# Side-chain swaps in a minibinder against a Flavobacterium PQQ-like domain protein

The target is a PQQ-like domain-containing protein from Flavobacterium.

Target sequence: MKKIIIFILVISFSCKNRKEKLEYLICKDSVQYWNYEWPRERANYHGFTFSFDKNGKVTKYSFSKVKNKRWIFSDIPDTSIYRWEITNDSILIVMGTKKKIIRYTEDTIYAIDIESNENVYYTRVKGNLHIEKFPKIKIIKDDSLTGKKVDIKPLNI

Starting minibinder: GYLRATAPFNGFQLRIVQDDDDARKVIVTFTADDPDAQPTDEELFHVTAFVLNLLNPKLAAAFYDSRTKELTIFLEN

Predicted complex (target, then binder):
Amino acid sequence: MKKIIIFILVISFSCKNRKEKLEYLICKDSVQYWNYEWPRERANYHGFTFSFDKNGKVTKYSFSKVKNKRWIFSDIPDTSIYRWEITNDSILIVMGTKKKIIRYTEDTIYAIDIESNENVYYTRVKGNLHIEKFPKIKIIKDDSLTGKKVDIKPLNI
Amino acid sequence: GYLRATAPFNGFQLRIVQDDDDARKVIVTFTADDPDAQPTDEELFHVTAFVLNLLNPKLAAAFYDSRTKELTIFLEN
């Protein structure tokens, strides 16, 4: 009885410690930036950088690797989808997307996107970060409203 | 659903059309009064970022054809 209870407590504590280690890795201080890296086989003219804060808020930035520049639109809504968390089983959830963390270093997270089963990577942004603001693009005629949602199918590359 | 919209942008009229047959393909046509007008690389990136902000894909690649003035954006969810 006592040995089984002690063993169960040790396992539970180890899972909680791993989650806390991953949380600290992702965001040590108030805010940490990570580049979202895509599969190498695809030319990537437009990437993403995410900021992760200690309160579980995430912000998504447009990233040009060639120019080493990042942009954001000025009107980001404060919505529940702009969140990140780590589960007890090492799943990183970012804006509702689920990534199973496979391994990591101090500056790289290797994961599998659960939905697509594709390899994805996050690389820590080091140094100063310059963020520019995009002017709004205003739609003046929207014929998209035909009673159907906009849908995106996987690109086979 | 299919994204289909018109927007003014930096002296261009943008026509944004998601392909009926392939929802992963979006074409943005740039039209201006000056037939020789071309968007800059930064303007092309800005328009691409706008489309990606609307559709929130996992992957994107884009290329621009100066002959047709069409920016083609390929998306993956």

All structures and outcomes here are computed predictions, and none comes from an assay.

## Trial 1: Pro8Trp and Phe45Leu

Against the starting design, the Pro8Trp and Phe45Leu variant loses on predicted affinity. Binder Pro8, in strand 1, rests on target Ile140, while Phe45, in helix 1, nestles among target His46, Ser62, Phe63, Ser64, Trp71 and Phe134. Leucine probably fills that aromatic pocket less well, but the variant cannot be placed reliably, and either swap could be responsible.

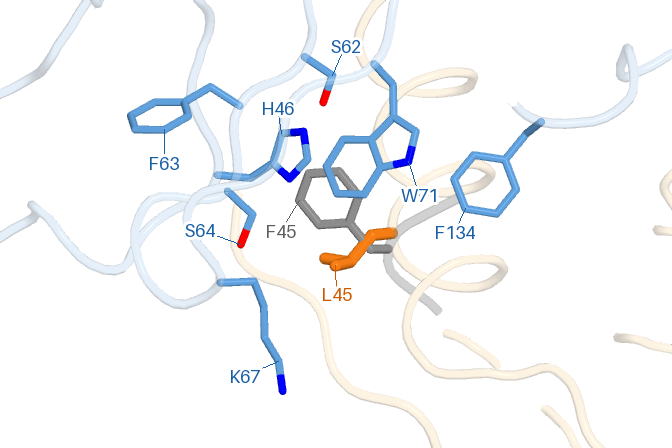
Phe45Leu near target His46, Phe63, Trp71 and Phe134, with the old side chain gray, the new one orange and target residues blue. These views use one predicted model apiece and draw its polar contacts as dashes; the text counts only contacts that most of the models share.

## Trial 2: Thr6Trp and Glu76Tyr

With Thr6Trp and Glu76Tyr, the modelled association with the target seems to deteriorate. Binder Thr6 pairs its backbone with target Ile140 and Lys141. Glu76, in binder strand 5, touches target Pro154 and Leu155 and lies near the like-charged Glu118. Tyrosine should relieve that repulsion, so the added bulk may outweigh any relief, though the new contacts are too uncertain to tell.

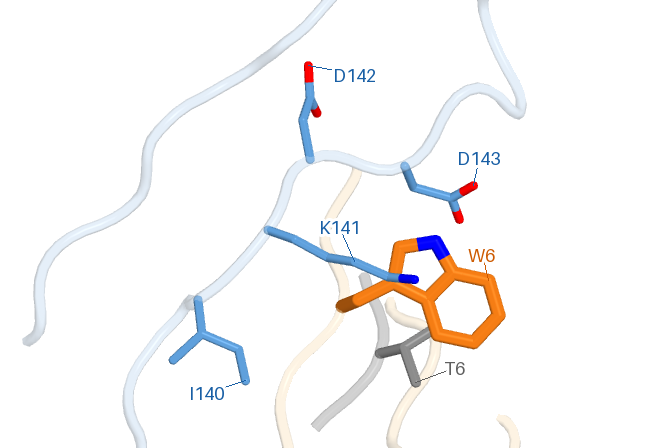
Thr6Trp beside target Ile140, Lys141, Asp142 and Asp143.

## Trial 3: Phe45Val, Lys58Val and Phe74Tyr

For Phe45Val, Lys58Val and Phe74Tyr, the direction of predicted binding is steeply downward. No dependable arrangement emerges, so we can only consider what is given up. The binder loses the Phe45 ring and the loop charge at Lys58, which forms salt bridges with target Asp113 and Glu115. Its Phe74, against target Leu155, also acquires a hydroxyl. Lost packing and lost charge pairing could both contribute.

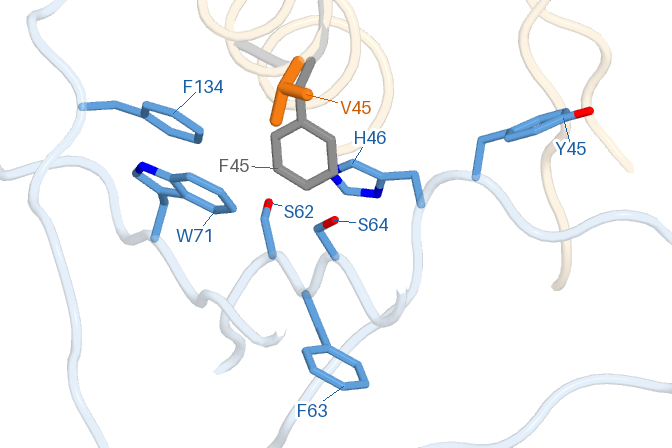
Phe45Val laid onto the earlier design's pose, among target His46, Phe63, Trp71 and Phe134.

## Trial 4: Thr6Ile and Asn77Phe

With Thr6Ile and Asn77Phe in place, predicted binding falls sharply. Binder Thr6 hydrogen-bonds to the target through its backbone, which isoleucine could in principle still do, and the terminal Asn77 leans on target Ile152. Both swaps trade polar groups for hydrophobic ones, but without a trustworthy model of the complex, the contacts do not explain the loss.

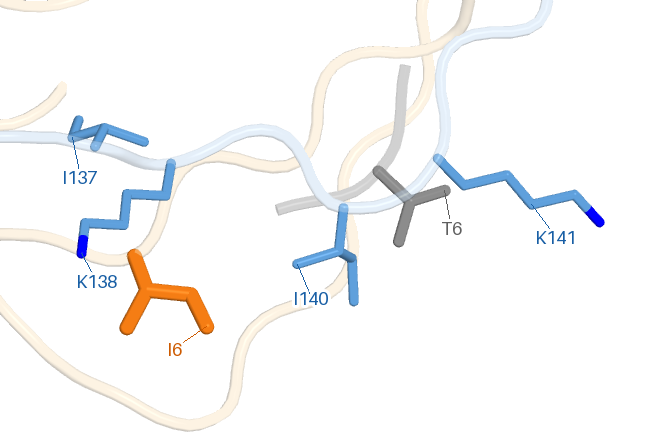
Thr6Ile laid onto the earlier design's pose, near target Ile137, Lys138, Ile140 and Lys141.

## Trial 5: Ala5Leu, Phe9Tyr and His46Gln

Against the best design so far, still the start, the Ala5Leu, Phe9Tyr and His46Gln variant loses heavily on predicted affinity. Binder Ala5 and Phe9 meet target Ile139 and Ile137, respectively. The binder's helical His46 lies against target Phe73, Phe134, Pro135 and Ile137 and hydrogen-bonds to the Pro135 backbone. All three swaps border one hydrophobic stretch and may spoil its fit, although the variant's placement is unresolved.

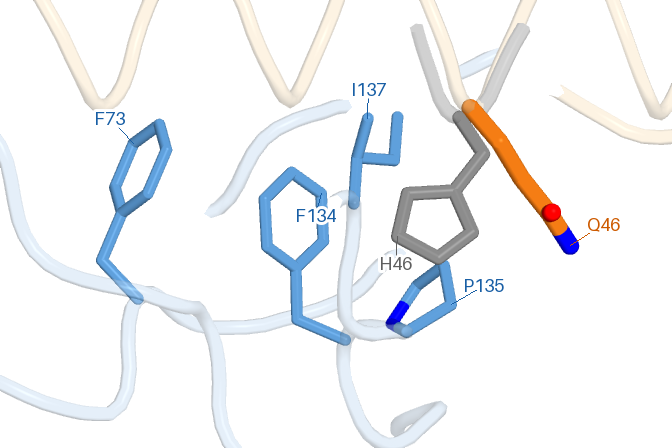
Binder His46Gln beside target Phe73, Phe134, Pro135 and Ile137.

## Trial 6: Arg4Ser and Ala49Tyr

With Arg4Ser and Ala49Tyr, the computed association seems to deteriorate badly. Binder Arg4 pairs its backbone with target Asp143 and Ser144 and rests against Asp143. Ala49, on the binder helix, tucks against target Phe73 and Phe134. A tyrosine may be too large where a methyl group fits, but no reliable geometry confirms this or separates it from the loss of arginine.

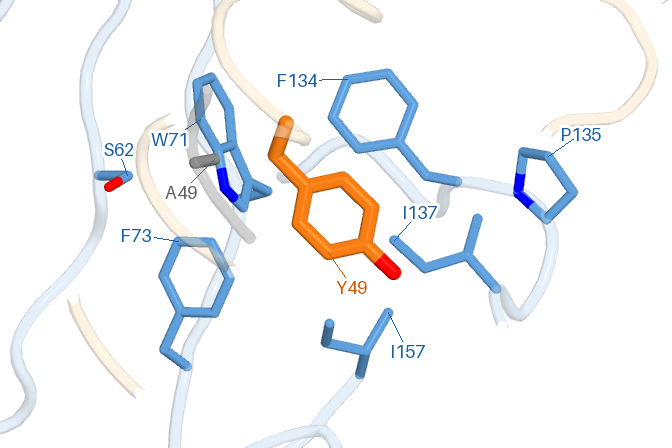
Ala49Tyr among target Trp71, Phe73, Phe134 and Pro135.

## Trial 7: His46Phe, Phe50Gln and Phe74Tyr

Taken together, His46Phe, Phe50Gln and Phe74Tyr send predicted binding downward. The binder shifts on the target. Its new Phe46 keeps target Phe134 and Pro135 and reaches Trp71, but gives up Phe73, Ile137 and the hydrogen bond to Pro135. Binder Gln50 stays on target Ile137 and Ile139 while losing Phe73, and binder Tyr74 lets go of target Leu155. A polar amide probably suits those isoleucines poorly, though its effect is not isolated.

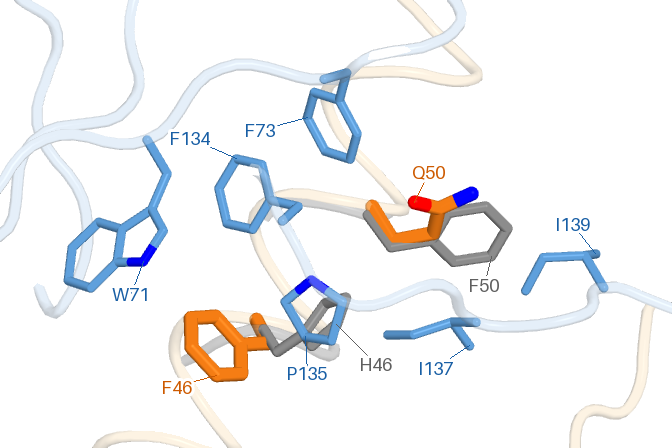
Binder His46Phe and Phe50Gln with target Trp71, Phe73, Phe134, Pro135, Ile137 and Ile139.

## Trial 8: Tyr2Ile, Pro8Glu and Leu52Asn

With Tyr2Ile, Pro8Glu and Leu52Asn in place, predicted binding rises sharply. Binder Tyr2 only grazes target Ser144 and Val150, whereas Ile2 lies against target Leu145 and pairs with its backbone. Binder Glu8 keeps the contact with target Ile140 and adds a backbone hydrogen bond to Lys138. Proline has no amide hydrogen and fits strands poorly, so its removal may matter more than the new charge.

On the helix, binder Asn52 retains leucine's contacts with target His46 and Phe48 and adds a hydrogen bond to that histidine. Elsewhere, strand 1 gains packing, while binder Phe45 loses target Ser62 and Phe63. No swap can claim the credit alone, and all three carry forward.

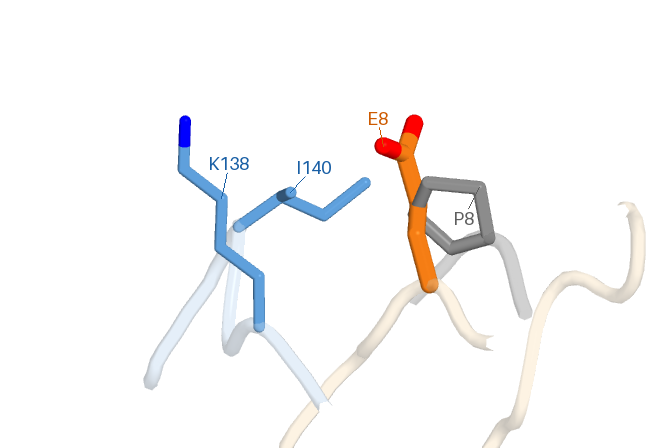
Pro8Glu beside target Lys138 and Ile140.

## Trial 9: Ile2Tyr and Glu76Arg

Against the best design so far, the Ile2Tyr and Glu76Arg variant wins on predicted affinity. Restoring binder Tyr2 surrenders the contacts with target Leu145. Binder Arg76 keeps the contact that Glu76 now has with target Trp38 and adds a salt bridge to Glu118, while binder Asn77 gains a hydrogen bond to target Glu115. Matching this acidic patch with a positive charge is the likeliest explanation, although the swaps are not tested separately. Both carry forward.

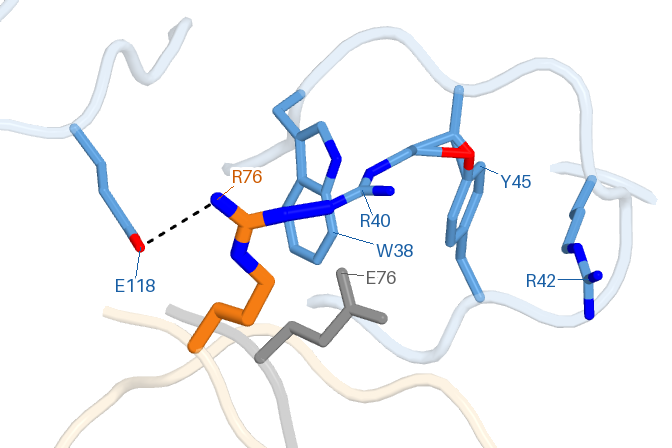
Glu76Arg near target Trp38, Arg40, Arg42, Tyr45 and Glu118.

## Trial 10: Pro57Lys and Arg76Gln

With Pro57Lys and Arg76Gln, the modelled association seems to weaken. Binder loop position 57 only brushes target Phe48 with either side chain. Binder Gln76 stays on target Trp38 and hydrogen-bonds to it, but the salt bridge to Glu118 disappears, as does the bond from binder Asn77 to target Glu115. Binder Leu59 also loses target Tyr36 and Glu37. This suggests that a neutral amide cannot replace arginine's charge here.

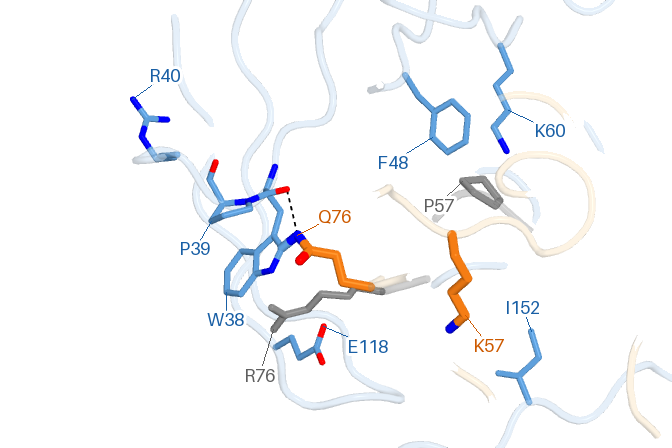
Arg76Gln and Pro57Lys with target Trp38, Phe48, Lys60 and Glu118.

## Trial 11: Arg24Val and Phe45Ile

For Arg24Val and Phe45Ile, predicted binding heads steeply downward. In the best design so far, binder loop residue Arg24 also forms a salt bridge with target Glu118, whereas valine finds no stable partner. Binder Ile45 touches target Tyr45 instead of His46, Phe63, Ser64 and Trp71. Leucine, valine and isoleucine at binder position 45 have now all accompanied losses, which suggests a preference for the ring, though each comes with other swaps.

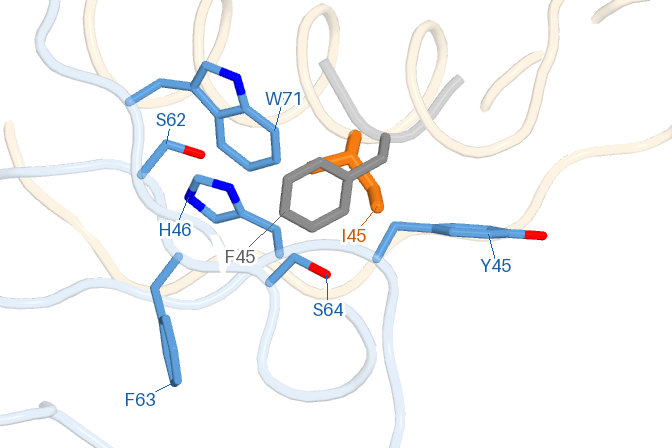
Binder Phe45Ile among target Tyr45, His46, Phe63, Ser64 and Trp71.

## Trial 12: Arg15Gln, Leu59Glu and Asn77Met

With Arg15Gln, Leu59Glu and Asn77Met in place, predicted binding falls a long way. The binder shifts, and its strand 2 loses the salt bridge from Arg15 to target Asp143. Binder Met77 keeps neither of asparagine's hydrogen bonds, to target Tyr36 and Glu115.

Leu59, in binder strand 4, lies against target Tyr36, Glu37 and Trp38. Glutamate there hydrogen-bonds to Tyr36 and pairs with target Lys99, but also approaches the like-charged Asp113. The new polar contacts apparently do not repay the combined cost.

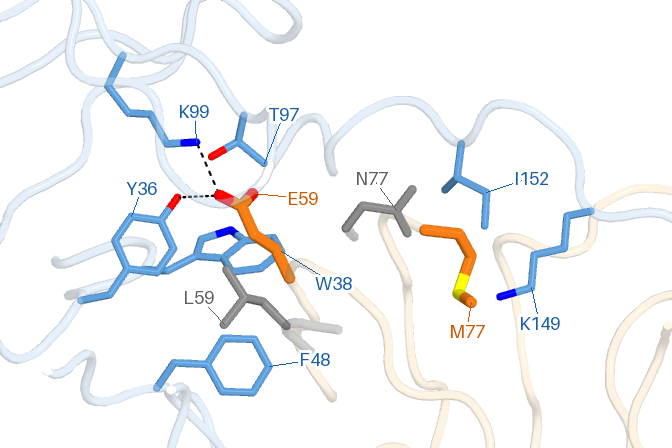
Leu59Glu and Asn77Met, with the old binder laid onto the new pose, near target Tyr36, Trp38, Thr97 and Lys99.

## Trial 13: Arg15His, Phe50Ser and Pro57Ile

Against the best design so far, the Arg15His, Phe50Ser and Pro57Ile variant loses by a wide margin on predicted affinity. The salt bridge to target Asp143 again disappears. Binder Phe50 spans target Phe134, Ile137 and Ile139, whereas the small serine reaches only Ile137. Binder Ile57 finds new packing against target Met95 and Thr97, but that seems insufficient to offset the lost charge pair and hydrophobic cover.

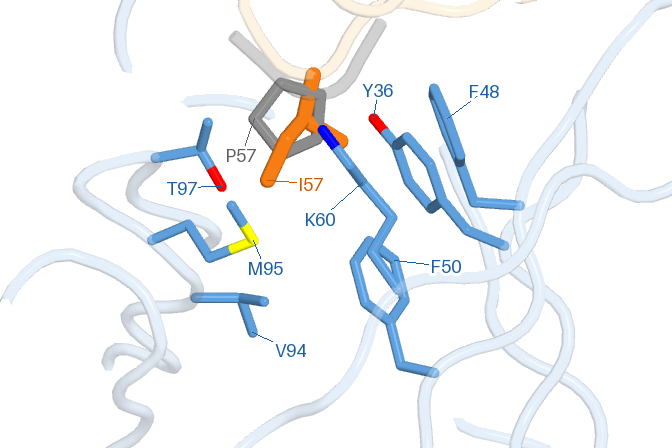
Pro57Ile near target Phe48, Lys60, Met95 and Thr97.

## Trial 14: Asp20Ala and Glu42Ala

With Asp20Ala and Glu42Ala, the computed association seems to deteriorate greatly. Binder Asp20, in a loop, has no persistent target contact, and the helical Glu42 only skims target Lys67. Neither alanine engages the target, so direct contacts do not explain a loss this large.

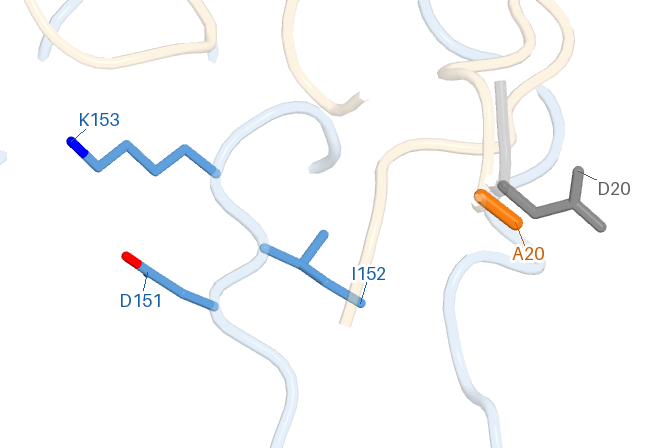
Asp20Ala with target Asp151, Ile152 and Lys153.

## Trial 15: Leu59Asn, Arg76Trp and Asn77Lys

For Leu59Asn, Arg76Trp and Asn77Lys, the direction of predicted binding is strongly downward. Binder Asn59 keeps target Trp38 but exchanges Tyr36 and Glu37 for Tyr45. Binder Trp76 rests on target Arg42, abandoning Trp38 and the Glu118 salt bridge, and binder Lys77 loses the hydrogen bonds to target Tyr36 and Glu115. The swaps probably loosen this whole side of the interface together.

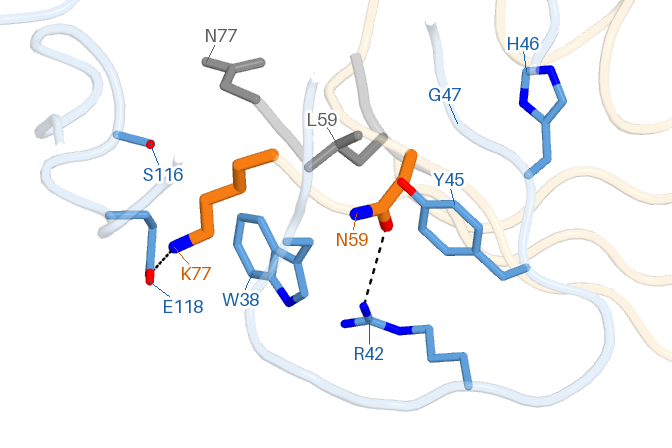
Leu59Asn and Asn77Lys with target Trp38, Tyr45, Ser116 and Glu118.

## Trial 16: Tyr2Arg and Asp20Glu

With Tyr2Arg and Asp20Glu in place, predicted binding stays about level. Binder Arg2 only grazes target Ser144, much as tyrosine grazes Ser144 and Val150. Binder Glu20 keeps aspartate's charge and likewise has no lasting partner. Both positions appear to tolerate these swaps, and neither swap is carried forward.

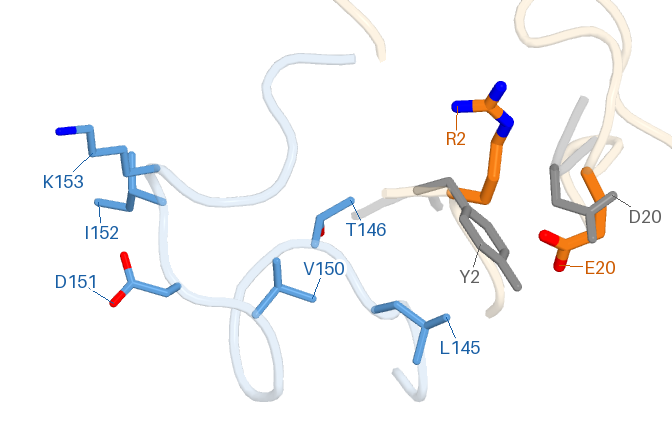
Tyr2Arg and Asp20Glu with target Leu145, Val150, Asp151 and Lys153.

## The best design and what the target wants

The best design overall comes from trial 9. It differs from the start by Pro8Glu, Leu52Asn and Glu76Arg, and is predicted to bind far better, with a confidently modelled interface.

Final sequence: GYLRATAEFNGFQLRIVQDDDDARKVIVTFTADDPDAQPTDEELFHVTAFVNNLLNPKLAAAFYDSRTKELTIFLRN

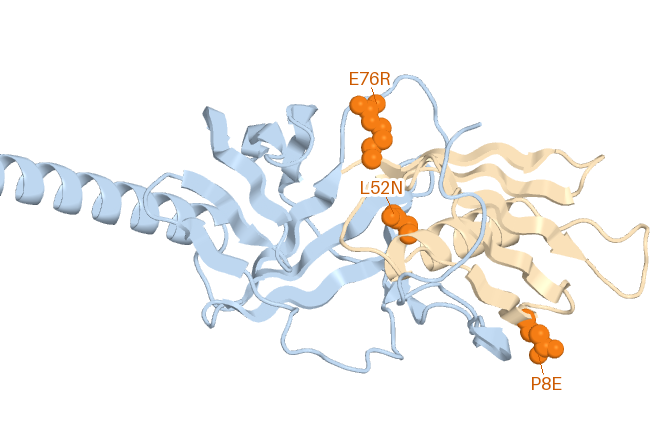
The whole final complex, with the target pale blue, the binder pale orange and the side chains that differ from the start as orange spheres.

Because every trial combines swaps, preferences at single positions remain inferences. The predictions favor a binder whose first strand pairs with the target between Lys138 and Ser144, through the backbones of binder positions 4, 6 and 8. That argues against proline at 8 and for keeping threonine at 6, where both larger hydrophobic replacements accompany losses.

On the binder helix, they favor phenylalanine at 45 for the pocket around target Trp71, and at 50 for target Phe134, Ile137 and Ile139. The helix also does best with histidine at 46, a small residue at 49 and an asparagine at 52 that can hydrogen-bond to target His46.

Around this core, they favor positive charge facing the target's acids, with binder Arg15 at target Asp143 and binder Arg24 and Arg76 at target Glu118. A hydrophobic leucine at binder position 59 suits target Tyr36 and Trp38, and asparagine at 77 supplies a hydrogen bond to target Glu115.

The changes to avoid, by these predictions, are stripping the rings from the binder helix, crowding position 49, making position 59 polar and removing the salt-bridging arginines. Replacing binder Asp20 and Glu42 together with alanine is also disfavored, even though they hardly touch the target.